Ranking antibody variants against a bacterial nuclear transport factor 2 family protein

Our target was a bacterial protein of the nuclear transport factor 2 family, with this sequence: MPIDPLATWHQLLETRNVAGLDALLAPEAVFHSPVVHTPQVGRPVTKMYLAAAFAVFGNESFRYVRELRGPRDAVLEFELEIEGISVNGVDMIKWNDAGQITEFKVMLRPLKAVNLIHQKMGAMLQAGR

The binder was an antibody Fv, whose heavy and light variable domains started out like this: VH: QVQLVQSGAEVKKPGASVKVSCKASGYTSDNYILEWVRQAPRQGLEWMGEILIAFDSIRLNQKFKDRVTMTRDTSTSTVYMELSSLRSEDTAVYYCARLDLGTHDNYWGQGTLVTVSS VL: DIVMTQTPLSLSVTPGQPASISCRSSQSVLSSDGKNALYWYLHKPGQPPQLLIYEASNRASGVPDRFSGSGSGTDFTLKISRVEAEDVGVYYCMQRIEVPPTFGGGTKVEIK

Folding the sequences together gives this model.
Amino acid sequence: MPIDPLATWHQLLETRNVAGLDALLAPEAVFHSPVVHTPQVGRPVTKMYLAAAFAVFGNESFRYVRELRGPRDAVLEFELEIEGISVNGVDMIKWNDAGQITEFKVMLRPLKAVNLIHQKMGAMLQAGR
Amino acid sequence: QVQLVQSGAEVKKPGASVKVSCKASGYTSDNYILEWVRQAPRQGLEWMGEILIAFDSIRLNQKFKDRVTMTRDTSTSTVYMELSSLRSEDTAVYYCARLDLGTHDNYWGQGTLVTVSS
Amino acid sequence: DIVMTQTPLSLSVTPGQPASISCRSSQSVLSSDGKNALYWYLHKPGQPPQLLIYEASNRASGVPDRFSGSGSGTDFTLKISRVEAEDVGVYYCMQRIEVPPTFGGGTKVEIK
């Protein structure tokens, strides 16, 4: 049976295991930013965005509060607080028959959270570059 | 093919400013940094600053931050670097370079010689 | 600023022979994600610099497999297994772990 991609995702996020993303992401994976319109196509760039997200969203206030799951997709609603700003968003995830993620789309609210995440993601993506 | 074409050589007097352009052409994504690197005569390479294009996020070398400004014109795919209060030690070849974040594909402009002399 | 020290300053190599260039950083360039933010560039005469190695050990697109990078933390090495005439130029290491990114002083490689 294929490995459950959501169970893998939860474990990688909890342990901040960036290397594990290589097996979870399909070669054709696409990342959709909540801020930048242009889709980020391919496993290397999708992994880079998700690794940055591990750092930016990875604090003790982060929790998933709702999960809607279909046969090959899911919507995971989350909440957290960063620098006193409440962040609410969704991870919209699709996967293929092999259990590899083919699409990862993030949407956020409210506007203050969008602006804060934009700044922190930019800084994280530039770090070590 | 991605190409970076820079503006032509400039001769400036001390105290003036110079603005160097770097125009991208060819198929491009916006998932890259564009950085400026200079080389003074008989010296090594020195990083001046960069912009993460998708985020308009700028980082500058503090050595230059009061004298260096980066701007861009998205309609023409052009990034500008302006260096003010020029001194003779600013005489150098100035390069723009692109580094794609996911793939690490790397592209360089041809270089722009800026000569500062009295 | 992180100081990058390259040795040797210059290298004169018989064609077909190996070459090795050392780069040492004043602080670790190992990122929290387990990657070394260490890059190698070649600046050939009459051309702009070009990327050879990214993240210490990965060859950039189009770079021949005679080039290899190794090391971690503070000590890094670029090796050329068989030097060719087209490899002449100045080699630079560069750290990207902290702002400002900084280059080593360069290693000039010549054919004798």
């Amino acid at each position: 049976m294929p490995i459950d991609p959501l169970a893998t995702w939860h474990q990688l996020l909890e342990t901040r295991n960036v290397a594990g993303l290589d097996a979870l992401l399909a070669p054709e994976a696409v990342f959709h930013s909540p801020v930048v319109h242009t889709p980020q196509v391919g496993r290397p760039v999708t992994k880079m965005y998700l690794a940055a997200a591990f750092a930016v969203f990875g604090n003790e206030s982060f929790r998933y509060v709702r999960e809607l799951r279909g046969p090959r997709d899911a919507v995971l609603e989350f909440e957290l607080e960063i620098e006193g700003i409440s962040v609410n968003g969704v991870d919209m995830i699709k996967w293929n028959d092999a259990g590899q993620i083919t699409e990862f789309k993030v949407m956020l609210r409210p506007l203050k959270a969008v602006n804060l995440i934009h700044q922190k993601m930019g800084a994280m993506l530039q770090a070590g570059r | 093919q991605v190409q970076l074409v820079q503006s032509g050589a400039e001769v400036k007097k001390p105290g003036a400013s110079v603005k160097v352009s770097c125009k991208a052409s060819g198929y491009t994504s916006d998932n890259y940094i564009l950085e400026w690197v200079r080389q003074a005569p008989r010296q090594g390479l020195e990083w001046m600053g960069e912009i993460l294009i998708a985020f308009d996020s700028i980082r500058l070398n503090q050595k230059f931050k009061d004298r260096v400004t980066m701007t861009r014109d998205t309609s023409t795919s052009t990034v500008y670097m302006e260096l003010s209060s020029l001194r003779s030690e600013d005489t150098a070849v100035y390069y723009c370079a692109r580094l794609d974040l996911g793939t690490h594909d790397n592209y360089w402009g041809q270089g722009t010689l800026v000569t500062v002399s009295s | 600023d992180i100081v990058m020290t390259q040795t040797p300053l210059s290298l004169s190599v018989t064609p077909g022979q190996p070459a090795s260039i050392s780069c040492r950083s004043s602080q670790s360039v190992l990122s929290s994600d387990g990657k070394n933010a260490l890059y190698w560039y070649l600046h050939k005469p009459g051309q702009p610099p070009q990327l050879l190695i990214y993240e210490a050990s990965n060859r950039a697109s189009g770079v021949p497999d005679r080039f290899s990078g190794s090391g971690s933390g503070t000590d890094f090495t670029l090796k050329i297994s068989r030097v060719e005439a087209e490899d002449v130029g100045v080699y630079y290491c560069m750290q990207r772990i902290e702002v400002p990114p900084t280059f080593g002083g360069g290693t000039k490689v010549e054919i004798k």

The site took in two helical stretches of the target, one around Val45, Met48 and Tyr49 and the other from His118 to Gly128, along with the loop residues Val36, Gln40 and Arg129. At the start, the heavy chain covered most of this surface, and the light chain met Gly128 and Arg129. Numbering here is sequential along each chain and follows no antibody scheme.

Nothing was measured: the structures were predicted, and the effect of each swap was inferred from a computed assessment of the interface. Each variant was made from the running best and compared with it.

We began in the second heavy loop, where the predicted outcome of heavy L52Q for engagement of the target was a large loss. Leu52 had rested against the target's Gly122 and Gln126, and with glutamine the complex could not be placed reliably. A glycine leaves the helix surface exposed, and a polar amide probably covered it less well than leucine did.

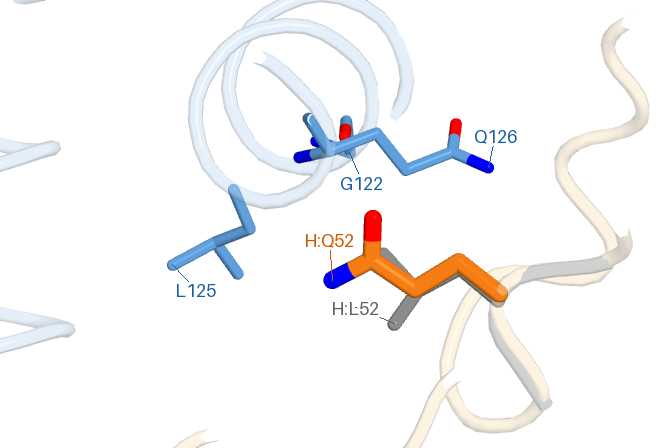
Heavy L52Q laid onto the earlier design's pose, with the old side chain in gray, the new one in orange, and target Gly122, Leu125 and Gln126 in blue. Dashes in these pictures mark polar contacts in a single prediction; the text goes by what most predictions agree on, which may be fewer bonds.

According to the prediction, the heavy A54Q variant bound about as well as the running best. Like alanine, the glutamine touched the target's Val36, and it added hydrogen bonds to Gln40 and Tyr49. Heavy Asn31 also gained a bond to Gln40. Next door, however, heavy Phe55 lost its contact with Val36 and its backbone hydrogen bond to the target's His118. The gains and losses may have cancelled, and alanine stayed.

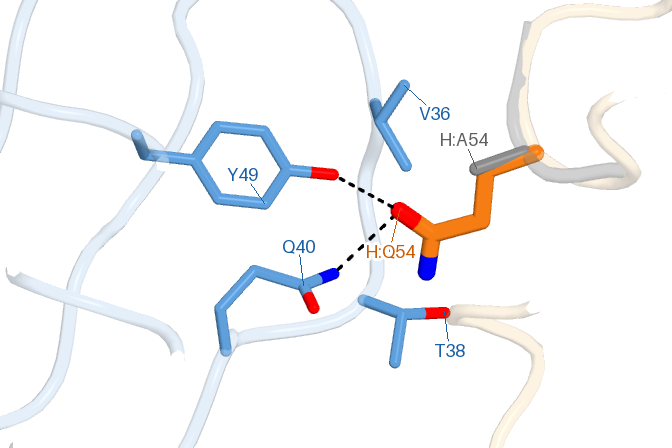
Heavy A54Q with target Val36, Thr38, Gln40 and Tyr49.

Think of light A37L as a downgrade to predicted binding. Ala37, in the first light loop, had sat against the target's Gly128. The leucine variant gave no trustworthy pose, so we could only suppose that a larger, branched side chain lacked room so near the target's backbone.

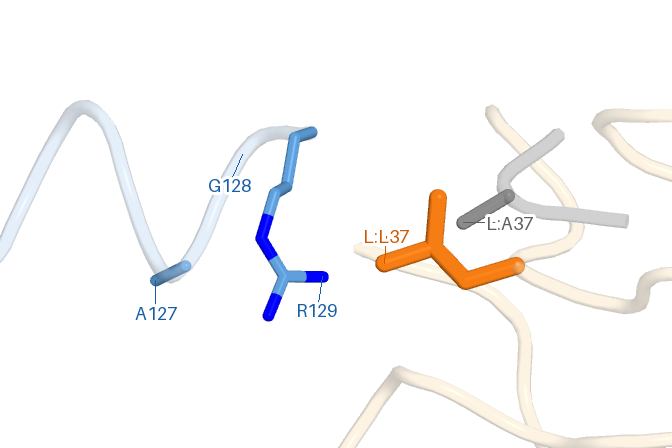
Light A37L with target Ala127, Gly128 and Arg129.

For heavy D30R, the computed outcome was a loss of engagement. Asp30, in the first heavy loop, had only grazed the target's Val36, Thr38 and Gln40, and the variant's placement was uncertain. Such faint contacts did not explain the result, though a short, acidic side chain may have suited this edge or helped shape the loop.

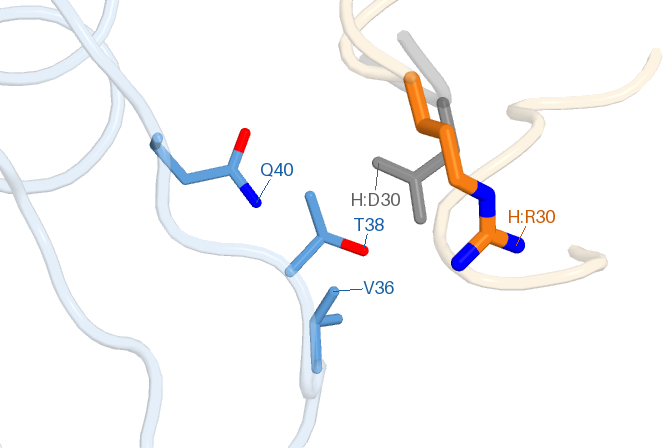
Heavy D30R with target Val36, Thr38 and Gln40.

The heavy L52G variant was predicted to bind worse than the running best. Glycine removed the side chain that had covered the target's Gly122 and Gln126, and no dependable pose emerged. The penalty was smaller than with glutamine, which suggested that losing the nonpolar cover was costly and putting a polar group there was costlier still.

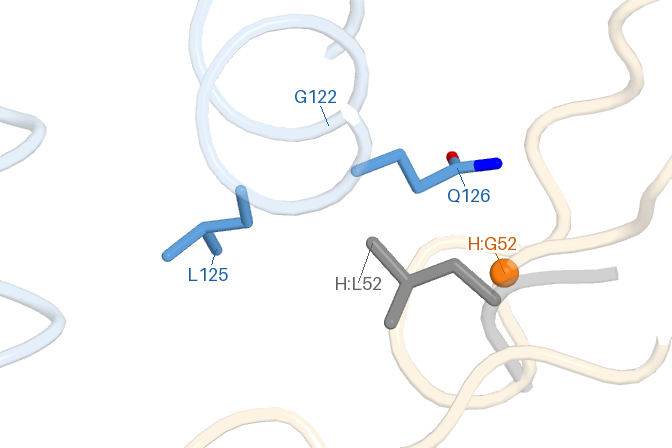
Heavy L52G with target Gly122, Leu125 and Gln126.

Heavy F55V amounted to a steep downgrade in modelled binding. Phe55 had lain among the target's Val36, Tyr49, His118, Met121, Gly122 and Leu125, bridging the two helical stretches. With valine, the prediction did not settle on an arrangement. Valine is hydrophobic too, but presumably it was too short to fill the space the ring had occupied.

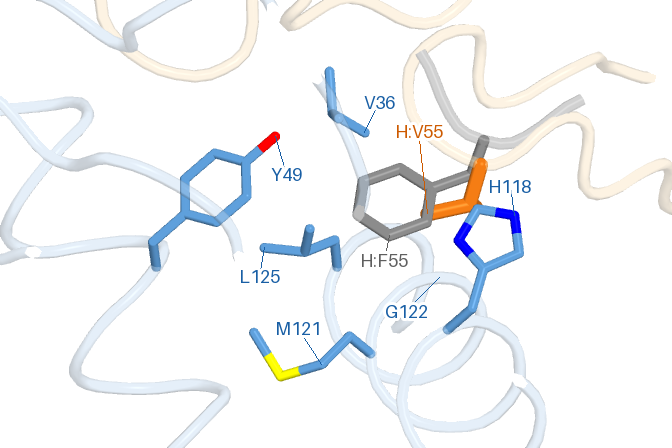
Heavy F55V laid onto the earlier design's pose, with target Val36, Tyr49, His118, Met121, Gly122 and Leu125.

The expected result of heavy E50Y for engagement was a large loss. Glu50, at the start of the second heavy loop, had hydrogen-bonded to the target's Gln126, a natural pairing of carboxylate and amide. The tyrosine variant could not be positioned with confidence. Its bulky ring may have both broken that bond and crowded the site.

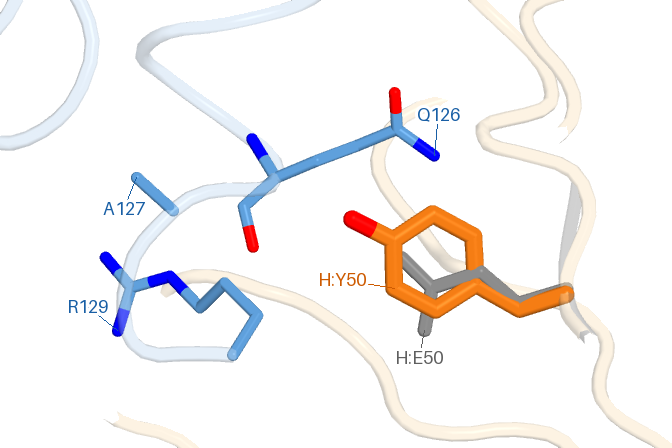
Heavy E50Y laid onto the earlier design's pose, with target Gln126, Ala127 and Arg129.

By the prediction, the light S31R variant bound better than the running best. Ser31, in the first light loop, had made no consistent contact. Arginine reached the target's Gly128, lay against it and hydrogen-bonded to its backbone. It also brought a positive charge near the target's Arg129, but the added reach apparently outweighed any repulsion. This variant replaced the starting design as the running best.

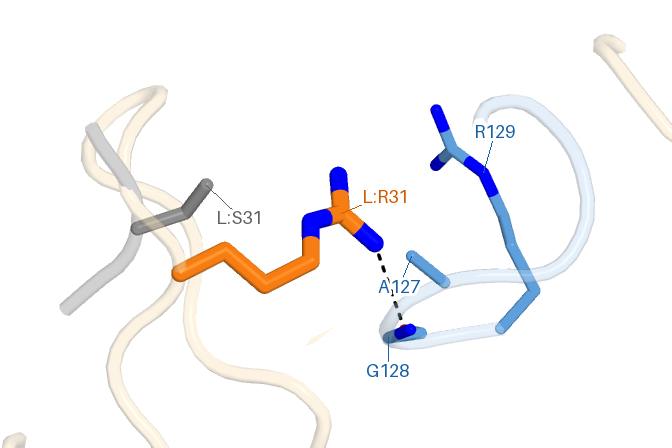
Light S31R with target Ala127, Gly128 and Arg129.

Think of heavy F55P as a severe downgrade to computed binding. In the running best, Phe55 held its earlier contacts and also touched the target's Val35. Proline left no reliable pose to inspect. It lacks the aromatic surface and constrains the backbone, which had hydrogen-bonded to the target's His118. Taken with valine, it pointed to a need for a large hydrophobic side chain here.

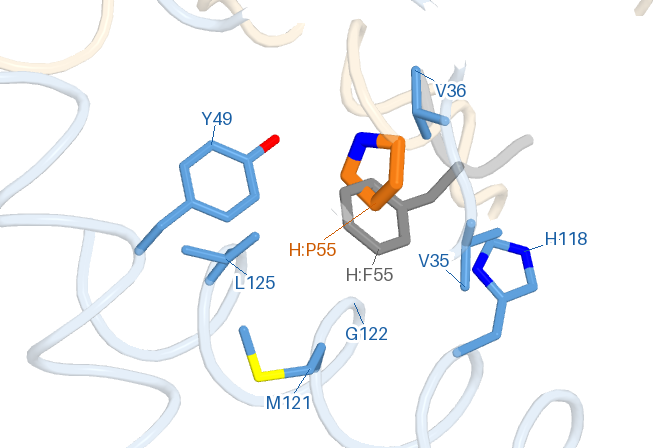
Heavy F55P with target Val35, Val36, Tyr49, His118, Met121, Gly122 and Leu125.

The modelled outcome of heavy D30L was a large loss of engagement. By now Asp30 lay against the target's Thr38 and hydrogen-bonded to it, something a leucine side chain cannot do. Where the variant sat remained unclear. Since both a positive and a nonpolar replacement had fared worse, the small carboxylate itself seemed to matter.

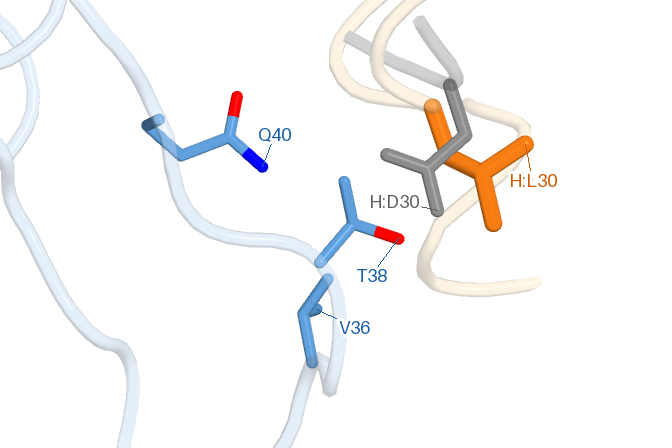
Heavy D30L with target Val36, Thr38 and Gln40.

The prediction had the heavy G102P variant binding far better than the running best. Gly102, in the third heavy loop, had merely brushed the target's Pro44 and Met48, whereas proline nestled against Pro44, Val45 and Met48. Heavy Asn31 also traded its packing against the target's Gln40 for packing and a hydrogen bond with Tyr49. The proline ring probably suited this nonpolar patch, and it may have stiffened the loop in a useful shape. The swap was carried forward alongside light S31R.

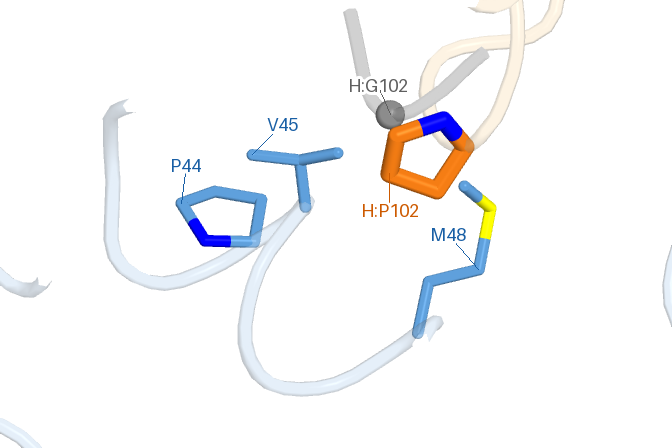
Heavy G102P with target Pro44, Val45 and Met48.

Light V29L came out as a roughly neutral swap for predicted binding. Neither valine nor leucine at this position in the first light loop made lasting contact with the target. A conservative change away from the contact surface plausibly had little to act on, and valine was retained.

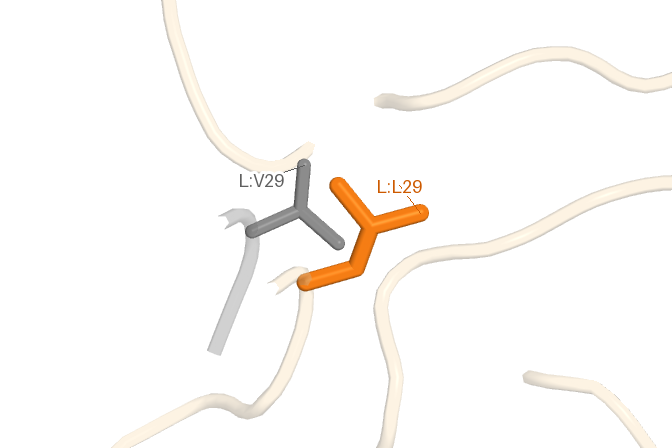
Light V29L, with no target residue close enough to be drawn.

For heavy D105S, the predicted effect on engagement was a loss. Neither residue at this position in the third heavy loop held a steady contact with the target, so direct contacts did not explain it. Elsewhere, heavy Asn31 stopped packing against the target's Tyr49 and light Ala37 against Gly128, while heavy Ile33 met Gln126 and light Arg31 was no longer close to Arg129. The aspartate may have supported the arrangement of the loops, and it stayed.

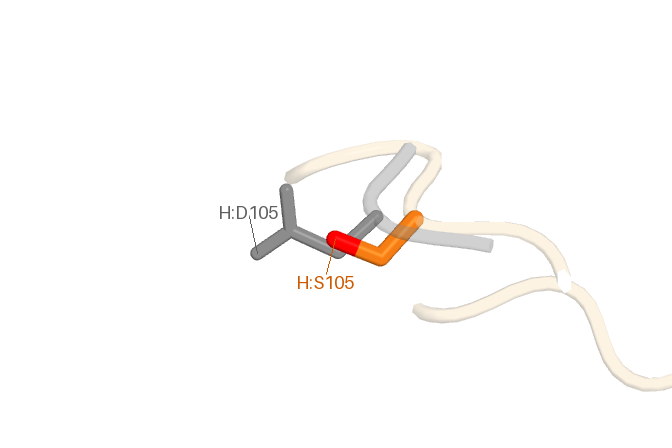
Heavy D105S, with no target residue close enough to be drawn.

According to the prediction, the light R96Q variant bound better than the running best. Arg96, in the third light loop, had lain against the target's Arg129, one positive residue beside another. Glutamine kept that packing and hydrogen-bonded to the backbone of the target's Ala127. Meanwhile, heavy Glu35 and Glu50 formed salt bridges with Arg129, so removing the binder's arginine probably let the target's arginine settle among acidic partners. The like charge near Arg129 was now heavy Arg59 instead of light Arg31, and light Ala37 lost touch with the target's Gly128. This swap was kept.

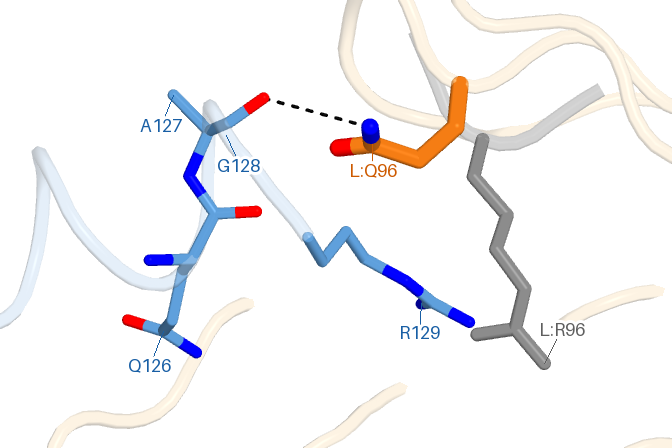
Light R96Q with target Gln126, Ala127, Gly128 and Arg129.

The best design overall combined light S31R, heavy G102P and light R96Q. It ranked far above the start, with a confidently predicted interface, and its sequence was: VH: QVQLVQSGAEVKKPGASVKVSCKASGYTSDNYILEWVRQAPRQGLEWMGEILIAFDSIRLNQKFKDRVTMTRDTSTSTVYMELSSLRSEDTAVYYCARLDLPTHDNYWGQGTLVTVSS VL: DIVMTQTPLSLSVTPGQPASISCRSSQSVLRSDGKNALYWYLHKPGQPPQLLIYEASNRASGVPDRFSGSGSGTDFTLKISRVEAEDVGVYYCMQQIEVPPTFGGGTKVEIK

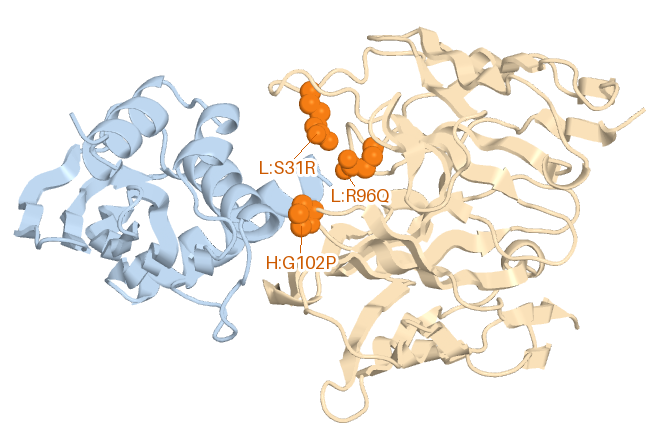
The whole final complex, with the target in pale blue, the binder in pale orange, and the side chains that differ from the start as orange spheres.

So what did this target want from a binder? The predictions favored nonpolar cover for its helices: a large aromatic at heavy 55, leucine at heavy 52 over the target's Gly122, and proline at heavy 102 against Pro44, Val45 and Met48. Around the target's Gln126 they favored hydrogen-bonding partners, supplied by heavy Glu50, Ser57 and Arg59, though only Glu50 among these was varied. For the target's Arg129 they favored the acidic heavy Glu35 and Glu50, with a neutral amide at light 96 and a long hydrogen-bond donor at light 31 reaching the nearby backbone.

The predictions went against shrinking heavy Phe55, making heavy Leu52 polar or stripping its side chain, adding bulk at heavy 50 or light 37, and keeping arginine at light 96. They also favored leaving the aspartates at heavy 30 and 105 in place, even though these touched the target little or not at all.